The target is a Rieske domain-containing protein from Bacteroidota: MRRTKALLLFTLLLWMVSCVEEAPRFTVPYARVFFRVDLNGLDYDLTPFSYKIYLQGRRAGEATGYGGLLLFRRAEDLLFAYDLCCPHEDDRTVKVSPTSDGKAVCPKCGSVFVTIHGLGSVESGPSTEPLQLYQVRKESNLDAVFLITN

The starting binder is a nanobody: QVQLVETGGGLVQPGGSLRLSCTASGFTFSDYVMRWVRQAPGKGLEWLSGIMANGDLTTYADSVKGRFTISRDNAKNTLYLQMNSLQPDDTAVYFCAASNGFGGKSYTGQGGKHYWGQGTQVTVSS

The predicted pose of the binder on its target:
């Protein structure tokens, strides 16, 4: 009896743990992201409060996601990375345009996204989903080198 | 014709303060991100601070954070840098720079626009 009750409690705990785990959400169709940024090299022009757009890889094995990469440099060592595709438009050719005041605007649906906080949140317009985020990691062995992945 | 003109440089003692100004003409100042950059003797360019086009957000390099303050007055087309607690290694030529916020070309072929001033000398010496 005690072993049977312990097995039921253990099974319930595993079931409840499985139910609370969330998979990452995609706001655009999945496409691989693997891209290196070098702020002291090829990306010297990505200065703080600038955006840079990447539509294809520069090195073997690089990939730039579904609609391309939109990078925003928030600070000296802080980058945010988004997919360039509007999450409301299911069309990889419909790309948001960044603004000088920290936003990105879809030219087709008019949705406005906030890009300065790393969330890509909808500020206005018909989109119910934020810009697709990508992971940004600083490379430990080189100053100002970052890896963008999903 | 685009022009950025820095003023307010000069000689100051260690621990002193200076306020730099940068007056812009020939473009819509309020549409541009503004920056301060310096070049010490025999050194490369060092980015110091930036401010968004509407002035709502600022950022600083660690080397100047807490001592320097960037601000802008879009009605006067003027960018400012308040520099406090100046030390000899702050000696440099100080440049203002303007950008439309793009590094490189966009997917529509629209490229980055970048303008630079001529610079103003700041010398911190006893």
């Amino acid at each position: 009896m005690r072993r049977t009750k312990a097995l039921l409690l253990f099974t319930l705990l595993l079931w409840m743990v499985s139910c609370v785990e969330e998979a990452p959400r995609f706001t655009v169709p999945y496409a691989r992201v693997f891209f290196r940024v070098d702020l002291n090299g090829l990306d010297y022009d990505l200065t703080p409060f600038s955006y840079k757009i990447y539509l294809q890889g520069r090195r073997a094995g690089e990939a730039t996601g579904y609609g391309g990469l939109l990078l925003f440099r928030r600070a000296e060592d802080l980058l945010f990375a988004y997919d360039l595709c509007c999450p409301h438009e299911d069309d990889r050719t419909v790309k948001v345009s960044p603004t000088s005041d920290g936003k990105a605007v879809c030219p087709k649906c008019g949705s406005v996204f906030v890009t300065i906080h790393g969330l890509g949140s909808v500020e206005s317009g018909p989109s119910t989903e934020p810009l697709q985020l990508y992971q940004v990691r600083k490379e430990s062995n080189l100053d100002a080198v970052f890896l963008i992945t999903n | 014709q685009v022009q950025l003109v820095e003023t307010g440089g000069g000689l100051v003692q260690p621990g002193g303060s200076l306020r730099l100004s940068c007056t812009a003409s020939g473009f819509t100042f309020s549409d541009y991100v503004m920056r301060w950059v310096r070049q010490a003797p025999g050194k490369g360019l060092e980015w110091l601070s930036g401010i968004m086009a509407n002035g709502d957000l600022t950022t600083y390099a660690d080397s100047v954070k807490g001592r320097f303050t960037i601000s802008r007055d879009n009605a006067k087309n003027t960018l400012y840098l308040q520099m406090n607690s100046l030390q000899p290694d702050d000696t440099a030529v100080y440049f203002c720079a303007a950008s439309n916020g793009f590094g490189g070309k966009s997917y529509t072929g629209q490229g980055g626009k970048h303008y630079w001033g001529q610079g103003t000398q700041v010398t911190v010496s006893s």

The site spans target strands carrying F49, Y51, I53, R74 and P98, and a loop carrying S100 and D101. All three of the nanobody's binding loops (CDRs) reach it. Numbering is sequential along each chain and follows no antibody scheme. The structures are computed, not measured, so read every binding effect as a prediction.

## Round 1: M34L and M52S

In the binder, CDR1's M34 has no steady target contact, while CDR2's M52 rests against target F49 and D101. Should we keep or toss M34L with M52S? Toss the pair, since predicted binding is far worse.

The variant cannot be placed reliably on the target. Serine may be too short to replace methionine's packing, though M34L could also contribute.

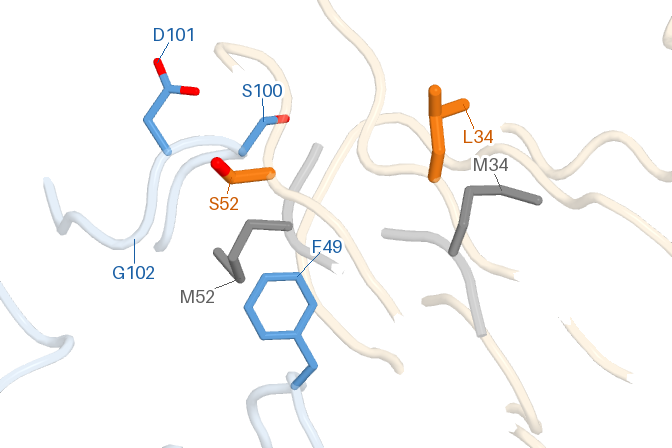
M52S and M34L, with old side chains gray, new ones orange, and target F49, S100, D101 and G102 blue. Throughout, dashed lines are the polar contacts of just the one model drawn; a bond that most other predictions lack is treated as absent in the text.

## Round 2: N100I

Binder N100, in CDR3, only grazes target S100. What does N100I do to the strength of the complex? It is predicted to weaken it.

Isoleucine makes the same faint contact, but the backbones of binder G101 and G104 lose hydrogen bonds to target Y51 and D45, respectively. A branched, hydrophobic residue here may distort the loop.

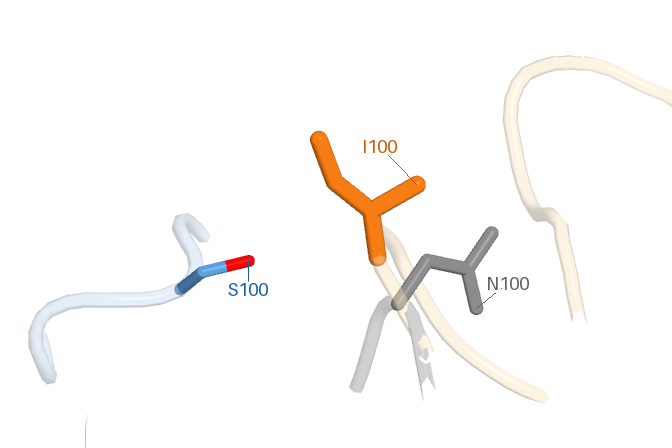
N100I beside target S100.

## Round 3: N100D

N100D replaces the same asparagine at the edge of target S100. Is this variant worse at binding than the starting design? No, it is predicted to be better and becomes the current lead.

Aspartate hardly touches the target either. Elsewhere, binder A53 gains a backbone hydrogen bond with target S100, and binder W47 and N54 meet target E76 and D101, respectively. The benefit may be indirect, through how the nanobody sits.

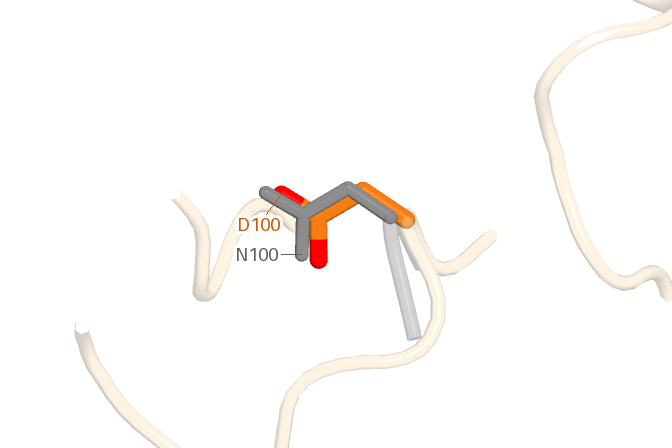
N100D, with no target residue close enough to be drawn.

## Round 4: L57E

CDR2's L57 lies against target F49, R74 and I116. Is L57E one to keep or toss? Keep it, because modelled binding improves.

Glutamate still touches target F49 and I116 and adds a salt bridge to R74, which also gains hydrogen bonds with binder T58 and T59. Its carbon stem probably preserves the packing while its negative tip complements the arginine.

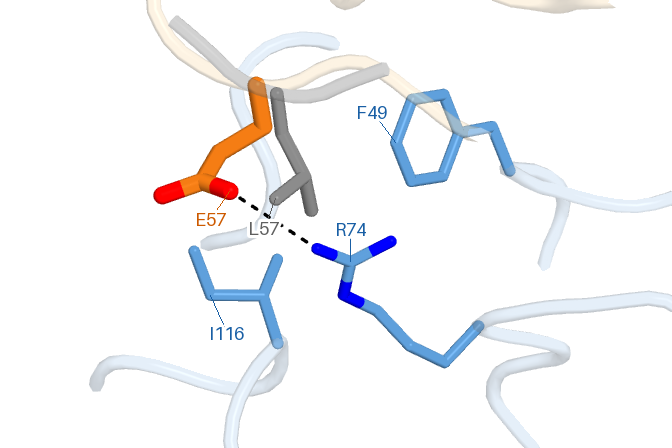
L57E with target F49, R74 and I116.

## Round 5: F102M and G111E

In CDR3, F102 skims target S50, Y51 and P98, and G111 makes no lasting contact. What do F102M and G111E do to the complex? They strengthen it in the prediction, and both are carried forward.

Binder M102 settles against target I53 and P98, while binder Y107 regains hydrogen bonds to target K95 and S97 that the starting design had. Binder E111 finds no steady partner. Flexible methionine may fit this hydrophobic patch better than a rigid ring, but neither mutation is tested alone.

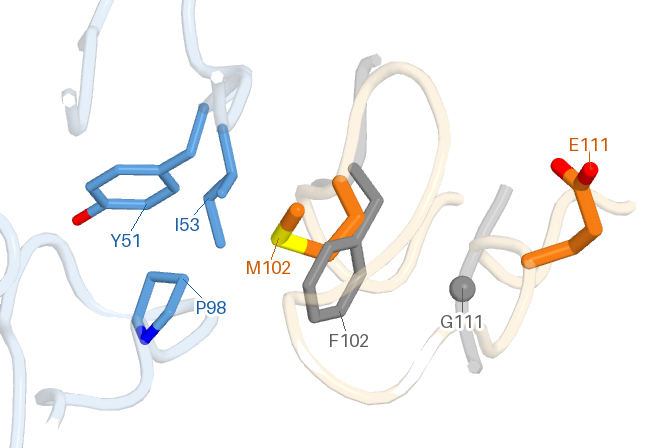
F102M and G111E, with target Y51, I53 and P98.

## Round 6: Y32F

CDR1's Y32 brushes target S100. Is the Y32F variant worse at binding than the current lead? No, the predictions are comparable, and the lead keeps tyrosine.

Phenylalanine touches just as lightly, and binder Y107 loses its packing against target S97. The removed hydroxyl seems to contribute little.

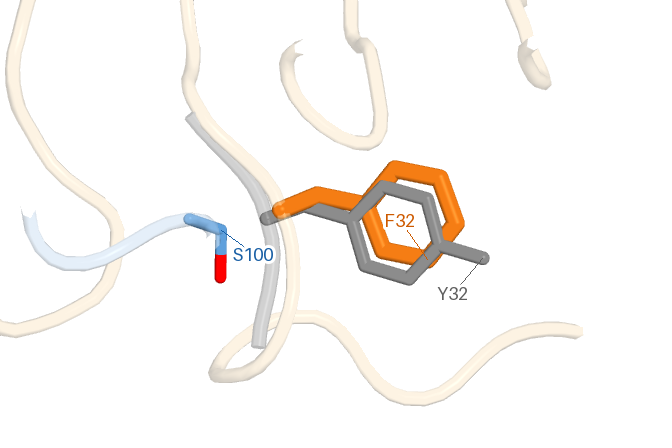
Y32F beside target S100.

## Round 7: V33I and D100N

CDR1's V33 sits against target F49 and S100, and CDR3's D100 just reaches that serine. Do we keep or toss V33I with D100N? Toss them, as computed binding worsens.

Binder I33 keeps valine's partners, while binder N100 has no steady contact. Undoing round 3 plausibly explains the decline, leaving isoleucine's own effect unknown.

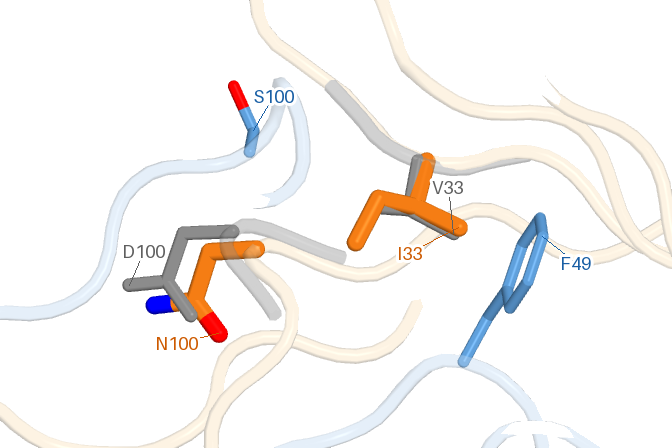
V33I and D100N with target F49 and S100.

## Round 8: T59R

CDR2's T59 touches target F49 and hydrogen-bonds to the backbone of target R74. What does T59R do to the strength of the complex? It is expected to weaken it greatly.

The new arginine keeps both contacts and reaches target A75, but puts a positive charge beside target R74. Binder R35 also loses hydrogen bonds to target T47, P48 and S50. Repulsion and extra bulk probably unsettle the interface.

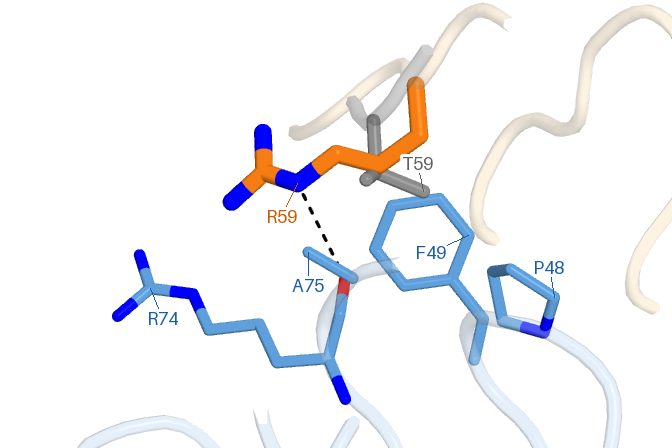
T59R with target P48, F49, R74 and A75.

## Round 9: D31T and G101L

Through their backbones, CDR1's D31 hydrogen-bonds to target S100 and CDR3's G101 to target Y51. Does the variant with D31T and G101L bind worse than the current lead? Yes, the prediction is far worse.

Binder T31 loses its hydrogen bond. Binder L101 keeps its own and presses on target Y51 and S100, but binder V33 comes away from target F49 and S100, and binder M52 from target F72. Leucine may wedge the surfaces apart, although D31T could share the blame.

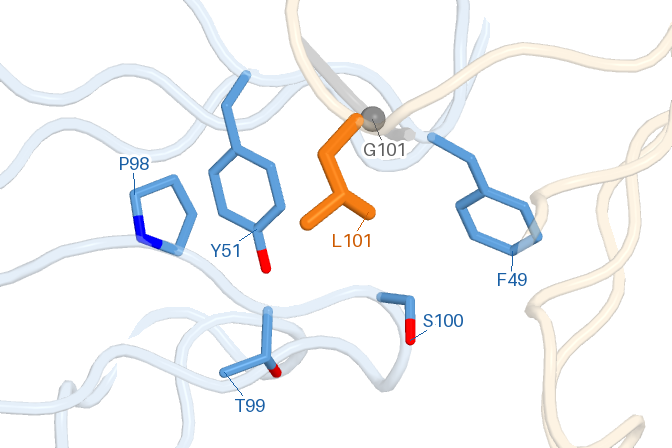
G101L with target F49, Y51, P98, T99 and S100.

## Round 10: D31S and G101I

D31S and G101I replace the same two residues, whose backbones hold target S100 and Y51. Keep or toss? Toss, because predicted binding worsens.

Both hydrogen bonds survive, and isoleucine contacts target Y51, P98, T99 and S100. However, binder R35 loses its bond to target S50, and binder Y107 leaves target L84. Crowding at binder position 101 would fit both paired variants, though neither isolates it.

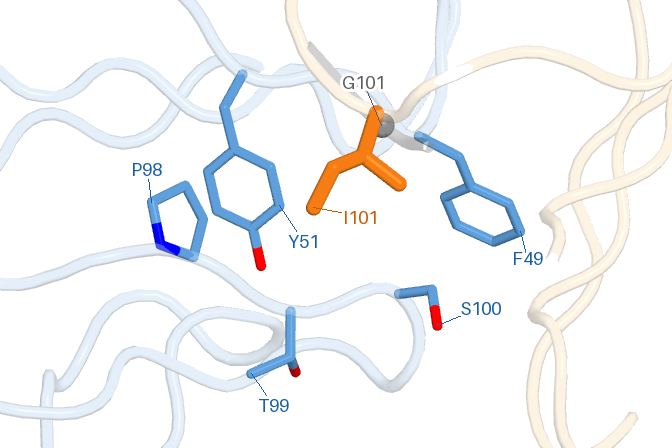
G101I with target F49, Y51, P98, T99 and S100.

## Round 11: G50F

CDR2's G50 makes only glancing contact with target F49. What does G50F do to the complex? It sharply weakens predicted binding.

No dependable bound arrangement emerges, so there are no new contacts to inspect. There may be too little room for a ring here.

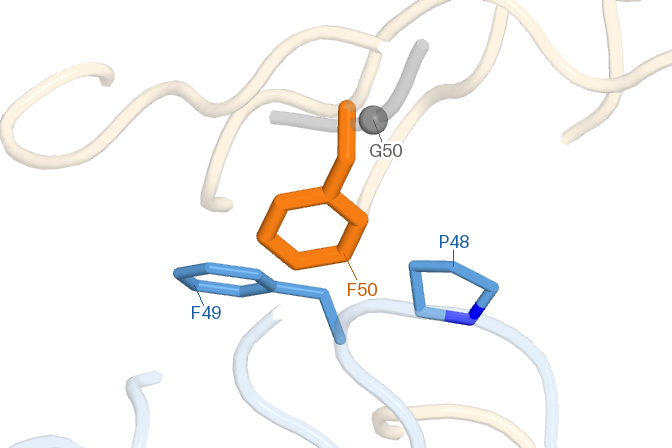
G50F with target P48 and F49.

## Round 12: G50F and M52Q

Binder G50 grazes target F49, while binder M52 now nestles among target F49, F72, D101 and G102. Is G50F with M52Q worse at binding than the current lead? Yes, it is computed to be far worse.

The ring meets target P48 and F49, and glutamine touches target F49 and hydrogen-bonds to target D101's backbone. Yet binder A53 and N54 lose their hydrogen bonds to target S100 and D101. Added bulk may displace CDR2, and M52Q offers no rescue.

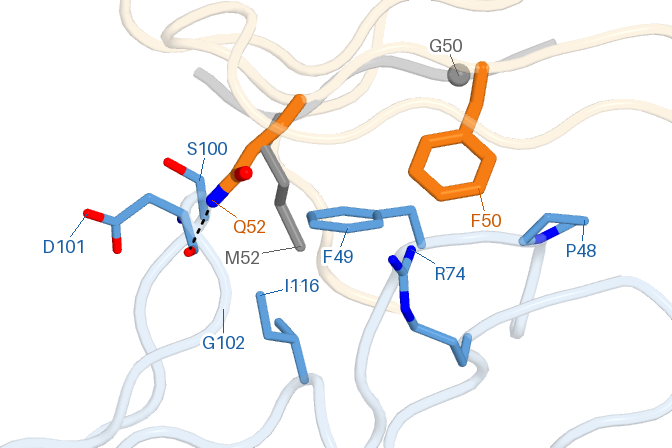
M52Q and G50F with target P48, F49, R74, S100, D101, G102 and I116.

## Round 13: G101S

Binder G101 pairs backbone to backbone with target Y51. For binding, should G101S be kept or tossed? Either would do, as the prediction is about the same. The lead retains glycine.

Serine preserves the pairing, rests against target Y51 and hydrogen-bonds to target T99's backbone. A small side chain apparently fits, but extra contacts need not bring a gain.

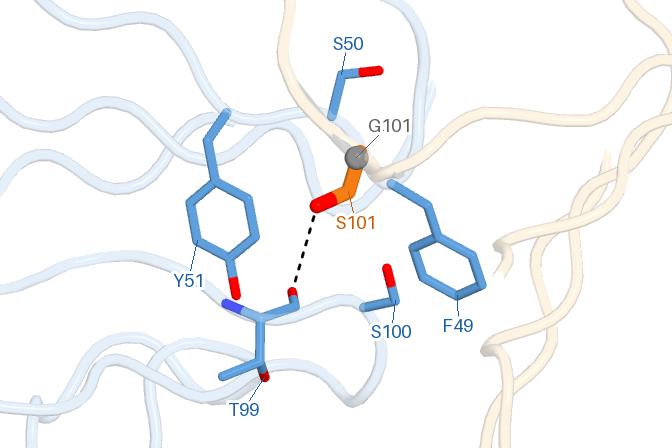
G101S with target F49, S50, Y51, T99 and S100.

## Round 14: T58L

In the current lead, CDR2's T58 lightly touches target F49 and R74. What does T58L do to the complex's predicted strength? Nothing notable, so threonine stays.

Leucine is equally peripheral, which suggests that this side chain matters little to the interface.

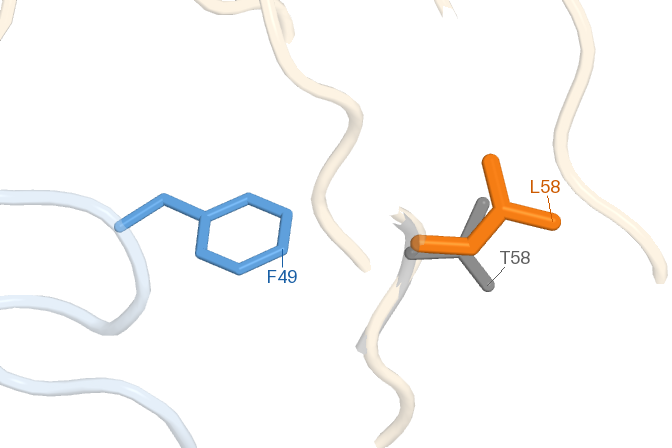
T58L near target F49.

## Round 15: I51W

CDR2's I51 scarcely reaches target F49. Is the I51W variant worse at binding than the current lead? No, modelled binding is comparable, and the lead stands.

Tryptophan remains at the margin. Binder V33, M52 and A53 lose some contact with target S100 or G102, while binder Y107 gains a hydrogen bond to target V96. These shifts do not clearly explain the tie.

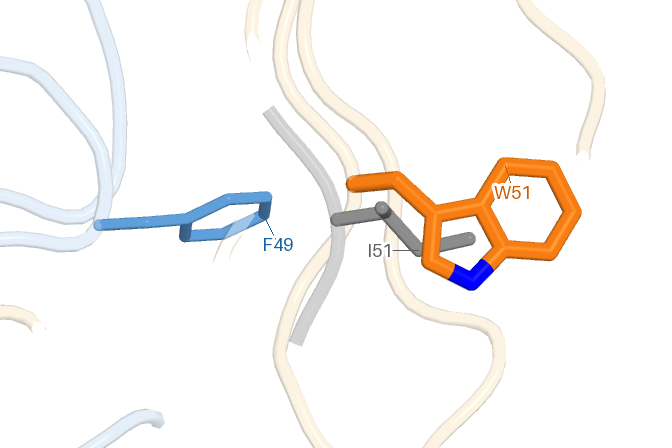
I51W near target F49.

## What this target wants

The best design carries L57E, N100D, F102M and G111E, and is predicted to bind far better than the start, with a confidently modelled interface: QVQLVETGGGLVQPGGSLRLSCTASGFTFSDYVMRWVRQAPGKGLEWLSGIMANGDETTYADSVKGRFTISRDNAKNTLYLQMNSLQPDDTAVYFCAASDGMGGKSYTGQEGKHYWGQGTQVTVSS

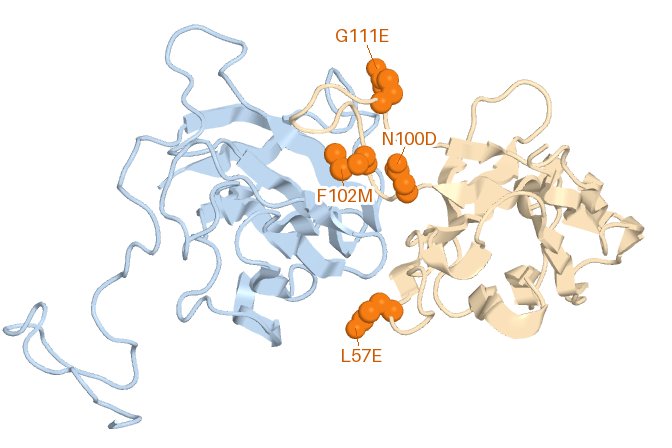
The final complex, with the target pale blue, the binder pale orange and side chains that differ from the start as orange spheres.

The predictions favor surrounding target F49 with moderately sized side chains at binder V33, M52, E57 and T59, with the glutamate's negative charge facing target R74. Binder R35 supplies hydrogen bonds around target P48, and binder W47 adds aromatic packing.

In CDR3, they favor aspartate at 100, a small residue at 101, and backbone pairing of binder G101 and G103 with target Y51. Binder M102, favored together with E111, joins binder Y107 over the hydrophobic patch around target I53.

They disfavor arginine at binder position 59, a large ring at 50 and isoleucine at 100. Less certainly, because the mutations come in pairs, they also warn against shortening binder M52 or adding bulk at 101.